# Side-chain replacements in a nanobody against an ACB domain protein

The target was an acyl-CoA-binding (ACB) domain-containing protein, possibly one domain of it. Its site was largely helical, with acidic, nonpolar and basic side chains.

Target sequence: MSLDNRFQKVADEIRRLKTKPDDEDLLEIYGLYKQATMGDINRDRSLLSIEDLKGRAKWEAWHLMKGIKQDEAKEQYIYKAQKLIEEIGLK

Starting nanobody sequence: QVKLEESGGGLVQAGGSLRLSCAASERIPDNYAMAWFRQAPGAEREFVAVIRQIDGSTYYADSVKGRFTISRDNAKVTVYLQMNNLKREDTAVYFCAVGRAFSGRLSPRRVDYWGQGTQVTVSS

Predicted starting complex, target first:
Amino acid sequence: MSLDNRFQKVADEIRRLKTKPDDEDLLEIYGLYKQATMGDINRDRSLLSIEDLKGRAKWEAWHLMKGIKQDEAKEQYIYKAQKLIEEIGLK
Amino acid sequence: QVKLEESGGGLVQAGGSLRLSCAASERIPDNYAMAWFRQAPGAEREFVAVIRQIDGSTYYADSVKGRFTISRDNAKVTVYLQMNNLKREDTAVYFCAVGRAFSGRLSPRRVDYWGQGTQVTVSS
């Protein structure tokens, strides 16, 4: 199975976790997903409202991944997603 | 996949110093942090210090702040823990760890790779 197919498979499975992961797990998965699909963050933090705590957290999670090549981000995403699936289980 | 090997542990008198090293089997990507944890007999594993690969920023447990210094080499494969003014309560197995930290400390749950540990014993 190709890298892209493995990546998409776990991305679909993550939506079927039995329970919601904690916020840090969700931010980590989000950041890796954005880096894997879009590459380096292309949005300026200063354009976000200071009251938008969720948007700023998502921005920081994607920014942490800056410089990681997209294929490596896919591999890291797959690794983390599979660990969450093993720990939590799927519906 | 990543192997971590700690070294530098041993027996030291209270007030003394030790320097721990942890070598990774391969370069640690920039979106990771490297950290030290410790576990005393009969206790749970506790956070000691973390250094983020992307910017070298550090964070310390309150119990070691001012006495311990975490650092890394430029190749980002070795992390160090300089332990000064050691106390009897610092006696523990010290573990090297790698994971992603978005803020402050690295929690054990977020560790992807653990070392085998190195014993530090502080005698009075």

Numbering runs sequentially along each chain, without an antibody scheme, and all replacements were in the nanobody. Every structure and binding effect described here was computed, not measured. Each mutant was made from and compared with the baseline, the best design up to that point.

## Phe102 to Val, Arg109 to Leu

This mutant ranked far lower than the starting design. In the CDR3 loop, Phe102 had rested against target Glu28, Ala61, Leu64 and Met65, while Arg109 formed salt bridges with target Asp22 and Asp25. Valine is smaller and leucine is uncharged, so either replacement could have been costly. No reliable complex emerged.

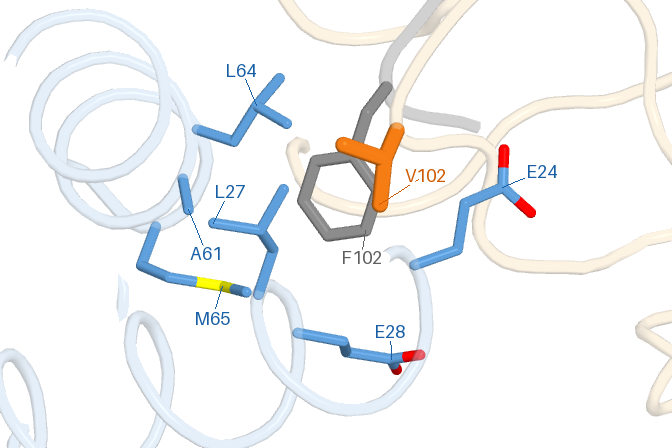
Phe102 to Val, with the old side chain gray, the new one orange, and target residues including Glu28, Leu64 and Met65 blue. In every panel, a dashed line is a polar contact in that particular model; a bond that most other predictions lack is treated as absent in the text.

## Arg100 to Lys, Phe102 to Tyr, Arg109 to Lys, Arg110 to Phe

The combination was predicted to impair binding severely, leaving the nanobody's placement uncertain. Arg100 had paired with target Glu28 and hydrogen-bonded to target Gln76, and Arg110 had bridged to target Glu24, Asp25 and Glu28. The lysines kept their positions positive and phenylalanine did not, but no single effect was isolated.

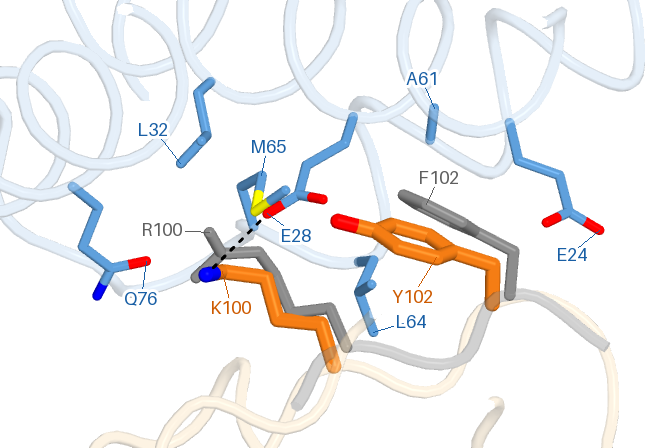
Arg100 to Lys and Phe102 to Tyr, near target Glu28, Met65 and Gln76.

## Arg110 to Lys

Lysine at 110 ranked about level with the baseline and was not kept. Its salt bridges went to target Asp22 and Asp25, where arginine's had gone to Glu24, Asp25 and Glu28. This acidic cluster apparently offered a flexible cation alternative partners.

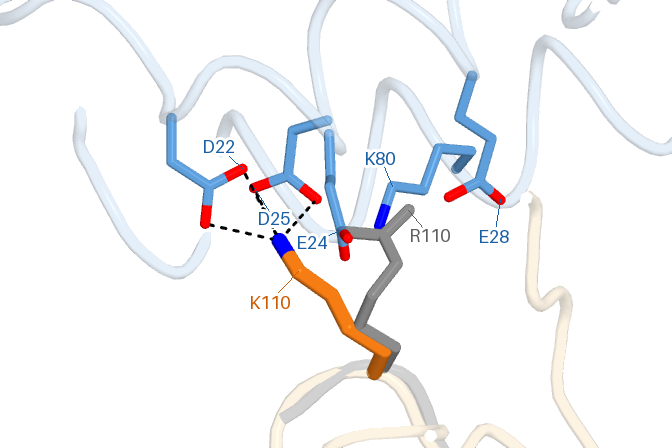
Arg110 to Lys, among target Asp22, Glu24, Asp25, Glu28 and Lys80.

## Arg110 to Tyr

With tyrosine here, the nanobody was predicted to bind far more weakly. No dependable arrangement was found. Arginine's salt bridges could no longer form, and a bulky, rigid ring may have fitted poorly among the target's carboxylates.

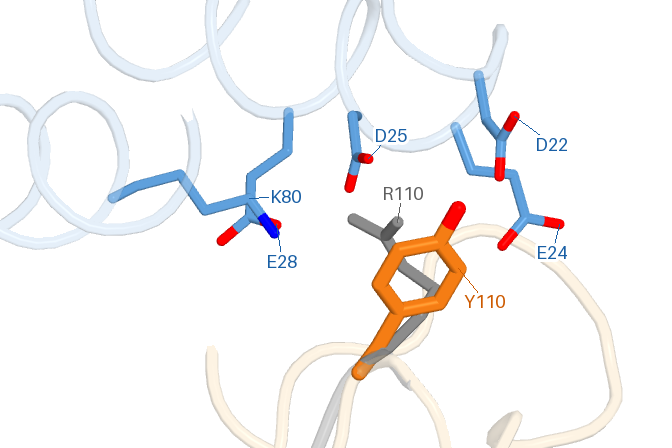
Arg110 to Tyr, beside target Glu24, Asp25 and Glu28.

## Pro29 to Thr, Asn31 to Val

This CDR1 mutant greatly underperformed in silico and could not be placed reliably. Pro29 had only grazed the target, whereas Asn31 lay against target Leu64, Met65 and Ile68 and hydrogen-bonded to Gln76. Valine's side chain cannot make that bond, a plausible cause, although losing proline may also have loosened the loop.

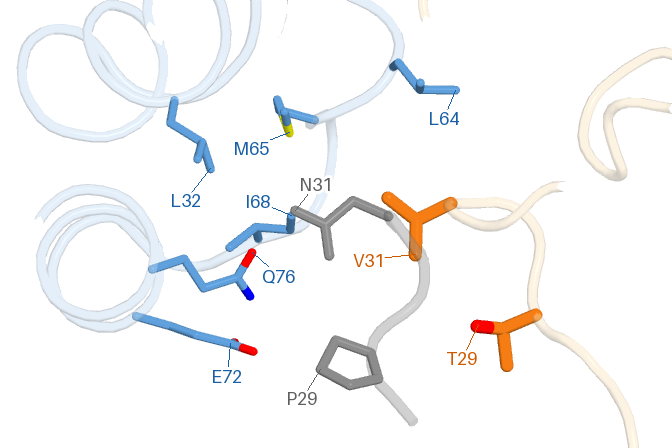
Asn31 to Val and Pro29 to Thr, near target Met65, Ile68 and Gln76.

## Asn31 to Ser, Arg100 to Lys, Phe102 to Tyr, Arg110 to Ile

Predicted binding was much weaker, with no convincing complex. Asn31 and Arg100 had each hydrogen-bonded to target Gln76, and their shorter successors may not have reached it. Isoleucine also removed a charge facing the acidic cluster, and tyrosine added a hydroxyl to a packed ring.

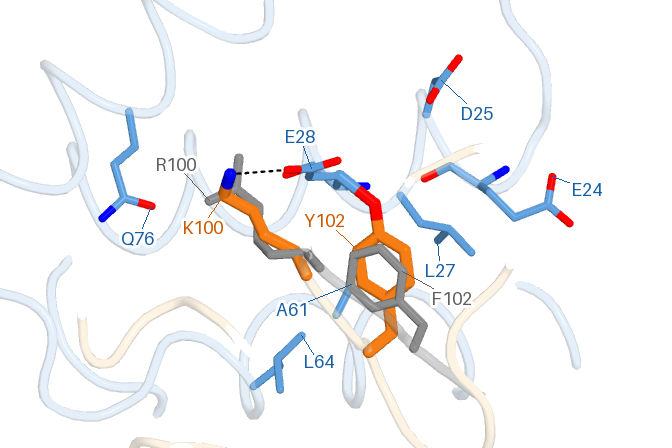
Phe102 to Tyr and Arg100 to Lys, near target Glu28, Leu64 and Gln76.

## Ile54 to Ser, Ser57 to Asn, Phe102 to Pro, Arg109 to Ser

These replacements ranked far lower and left the binding mode unresolved. Ile54 and Ser57 in CDR2 had made little or no contact. Losing Phe102's packing or Arg109's salt bridges therefore seemed likelier causes, and proline might have distorted CDR3.

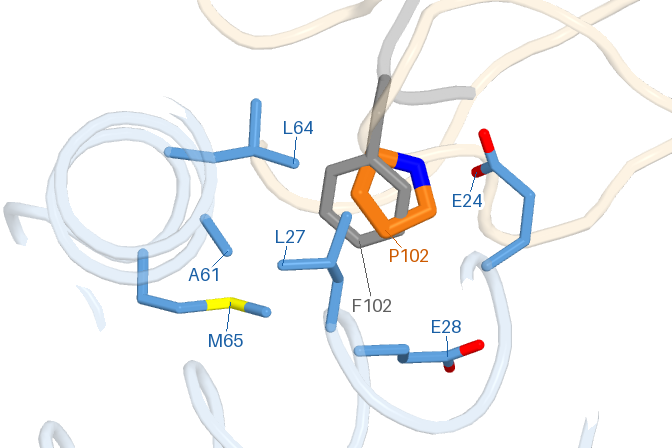
Phe102 to Pro, beside target Glu28, Ala61, Leu64 and Met65.

## Ala33 to Ser, Ser57 to Asn

The pair outperformed the starting design in silico and became the baseline. Neither position, in CDR1 and CDR2 respectively, touched the target consistently before or after, so contacts did not explain the gain.

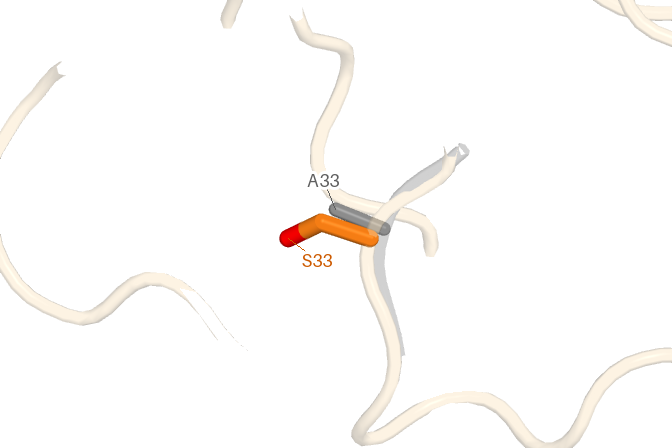
Ala33 to Ser, with no target residue near enough to draw.

## Pro29 to Ser, Arg52 to Gln, Ile54 to Leu, Phe102 to Ile

This mutant was predicted to bind more tightly, and all its replacements were carried forward. Ile102 lay against target Glu24, Leu27 and Glu28, leaving the Ala61, Leu64 and Met65 surface that phenylalanine had covered. Leu54 added target His63 to the existing Leu64 contact, Ser29 stayed peripheral, and Gln52 had no lasting partner.

Elsewhere, Arg100 reached target Leu32, and Arg105 took over the salt bridge to target Glu24 from Arg110. The interface seemed to have resettled, with no one replacement demonstrably responsible.

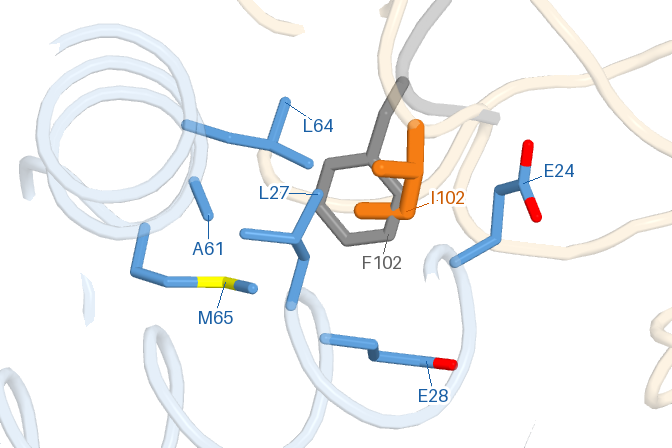
Phe102 to Ile, with target Glu24, Leu27, Glu28, Ala61, Leu64 and Met65.

## Asp30 to Glu, Asn31 to Arg, Arg100 to Asn, Arg110 to Tyr

The set underperformed heavily in silico and yielded no trustworthy complex. Arginine may have crowded Asn31's niche, while asparagine at 100 was probably too short to span target Glu28, Leu32, Met65 and Gln76. Tyr110 had already been unfavorable alone.

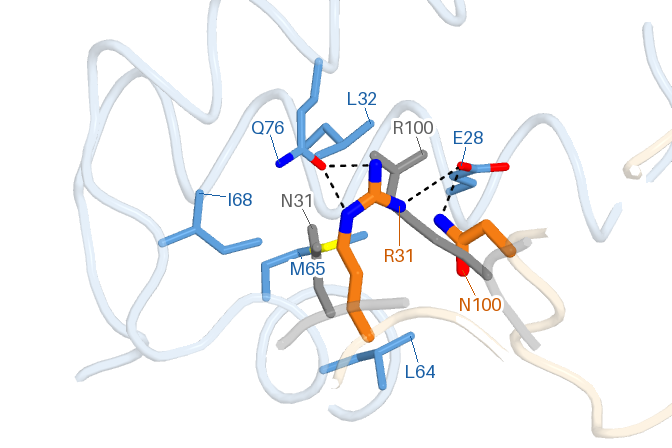
Asn31 to Arg and Arg100 to Asn, near target Glu28, Met65 and Gln76.

## Asp30 to Tyr

Tyrosine at 30 ranked lower than the baseline. Like aspartate, it merely brushed target Ile68. Farther away, Arg100 lost target Leu32, and Ile102 and Arg105 lost target Glu24, which paired with Arg110 again. The penalty thus appeared indirect.

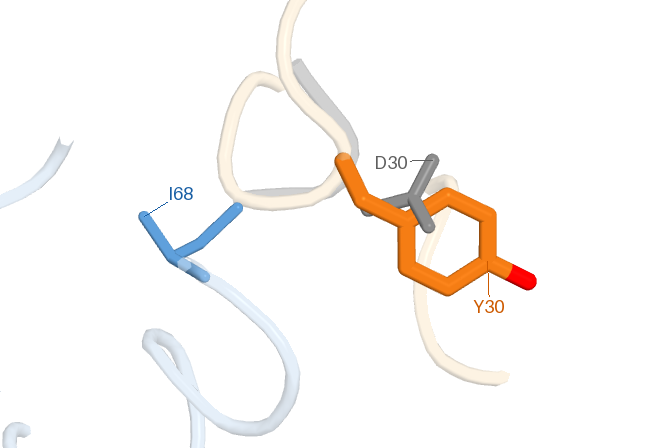
Asp30 to Tyr, beside target Ile68.

## Arg105 to Val, Arg110 to Leu

Predicted binding was essentially unchanged, and the baseline stood. The replaced arginines' salt bridges disappeared, as did packing of Asn31 and Leu54 on target Leu64 and of Ile102 on target Glu24. However, Leu110 still touched Glu24, nanobody Ser107 gained a hydrogen bond to it, and Arg109 settled against target Asp25. These contacts may have compensated; in this setting, charge at 110 was dispensable.

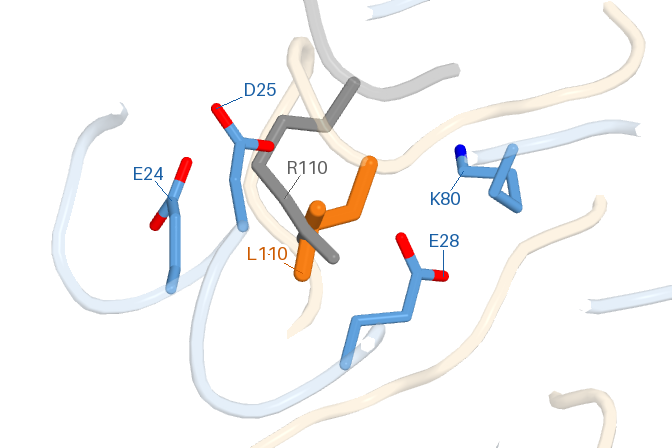
Arg110 to Leu, near target Glu24, Asp25 and Glu28.

## Ser103 to Leu

Leucine at 103 was predicted to improve binding and entered the baseline. Serine had made no persistent contact, whereas leucine reached from CDR3 to target Leu27, Ala57 and Glu60. The gain probably came from burying nonpolar surface that the small, polar serine had left uncovered.

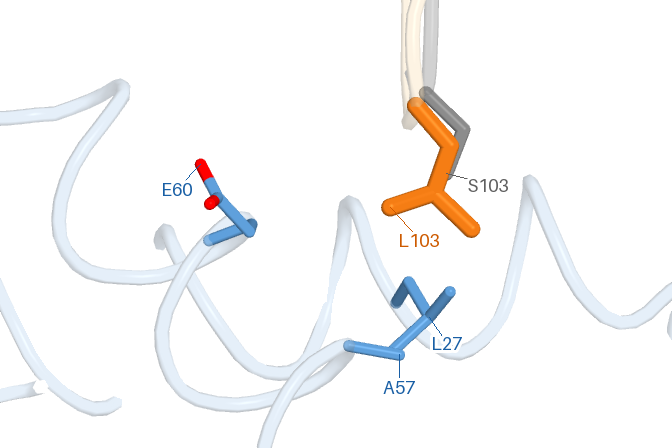
Ser103 to Leu, with target Leu27, Ala57 and Glu60.

## Arg105 to His, Arg109 to Leu

This mutant ranked far below the new baseline. His105 held target Glu24 by a hydrogen bond instead of a salt bridge, and Leu109 lost arginine's links to target Asp22, Asp25 and Glu87. Salt bridges from Arg110 to target Glu28 and from Asp112 to target Lys80 also vanished. Since Arg105 had been replaceable earlier, position 109 was the likelier cause.

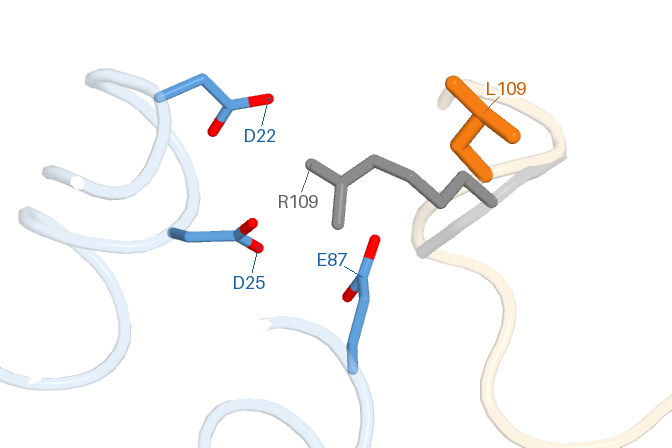
Arg109 to Leu, near target Asp22, Asp25 and Glu87.

## Asp30 to Ser, Leu54 to Phe, Arg109 to Glu, Asp112 to Leu

Together these were predicted to impair binding greatly. Glu109 disengaged, presumably repelled by the acidic cluster, and Leu112 traded salt bridges with target Lys80 and Lys83 for packing on Tyr79. Phe54 kept target His63 but exchanged Leu64 for Lys66, while Ser30 remained marginal. Arg100 and Ile102 also lost some packing, although Arg110 gained a bridge to target Asp22.

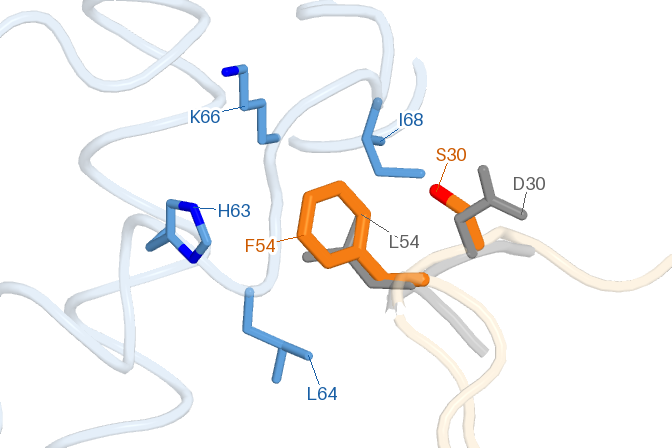
Leu54 to Phe and Asp30 to Ser, near target His63, Leu64, Lys66 and Ile68.

## Asp30 to Phe, Asn31 to Phe, Arg100 to Leu, Ala101 to Met

The mutant underperformed by a wide margin in silico, with no credible placement. Asp30 and Ala101 had been at the fringe of the interface. Probably more important, nonpolar side chains at 31 and 100 could neither hydrogen-bond to target Gln76 nor pair with target Glu28.

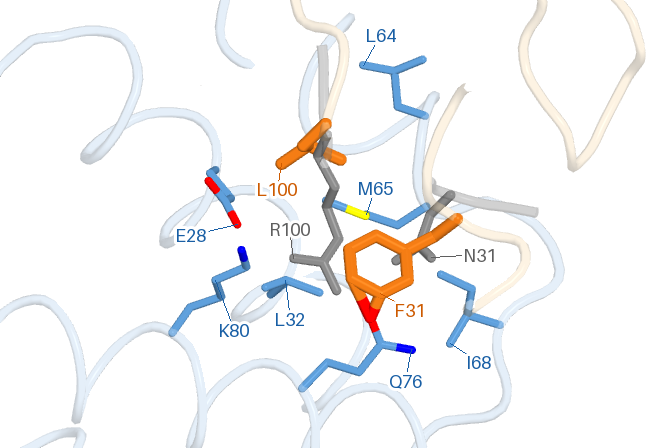
Asn31 to Phe and Arg100 to Leu, near target Glu28, Met65 and Gln76.

## Leu54 to Asn, Leu103 to Phe, Arg110 to Val, Val111 to Glu

Far weaker binding was predicted, and the complex was poorly defined. Leu54 and Leu103 had supplied packing that a polar amide and a larger ring might not reproduce. Valine could not keep Arg110's salt bridges, and Val111 had only skimmed target Lys83. The individual effects remained unresolved.

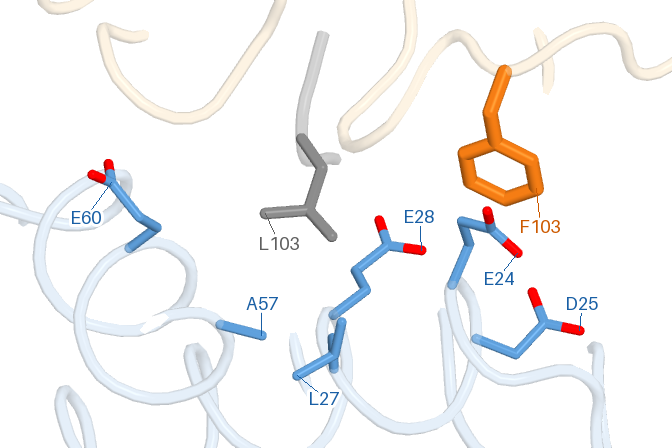
Leu103 to Phe, overlaid on the baseline's pose, near target Leu27, Ala57 and Glu60.

## The final design and the target's preferences

The best design was the Ser103 to Leu mutant, which also carried Pro29 to Ser, Ala33 to Ser, Arg52 to Gln, Ile54 to Leu, Ser57 to Asn and Phe102 to Ile. It ranked far higher than the start. Its interface, modelled with moderate confidence, included a hydrogen bond from Ser29 to target Glu72.

Final sequence: QVKLEESGGGLVQAGGSLRLSCAASERISDNYSMAWFRQAPGAEREFVAVIQQLDGNTYYADSVKGRFTISRDNAKVTVYLQMNNLKREDTAVYFCAVGRAILGRLSPRRVDYWGQGTQVTVSS

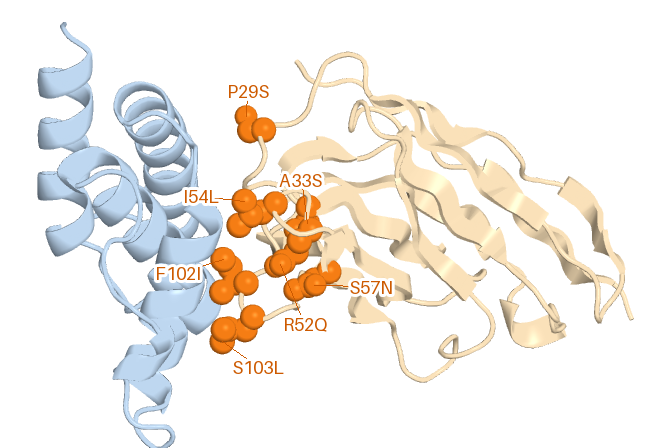
The final complex, with the target pale blue, the nanobody pale orange, and side chains differing from the start as orange spheres.

The predictions favored a CDR3 with complementary charges: Arg109 facing target Asp22, Asp25 and Glu87, Arg100 facing target Glu28, and Asp112 facing target Lys80 and Lys83. They also favored keeping Asn31 and Arg100 as hydrogen-bond partners for target Gln76. Every mutant altering these positions ranked far lower, although none was changed alone.

Around that polar core, the predictions favored aliphatic packing: Leu54 on target His63 and Leu64, and Ile102 and Leu103 around target Leu27, with only Leu103's benefit shown in isolation. Position 110 accepted arginine, lysine or, alongside Val105, leucine. The predictions argued against aromatic residues at 110, tyrosine at 30, and combinations that removed the positive charge at 109 or the polar groups at 31 and 100.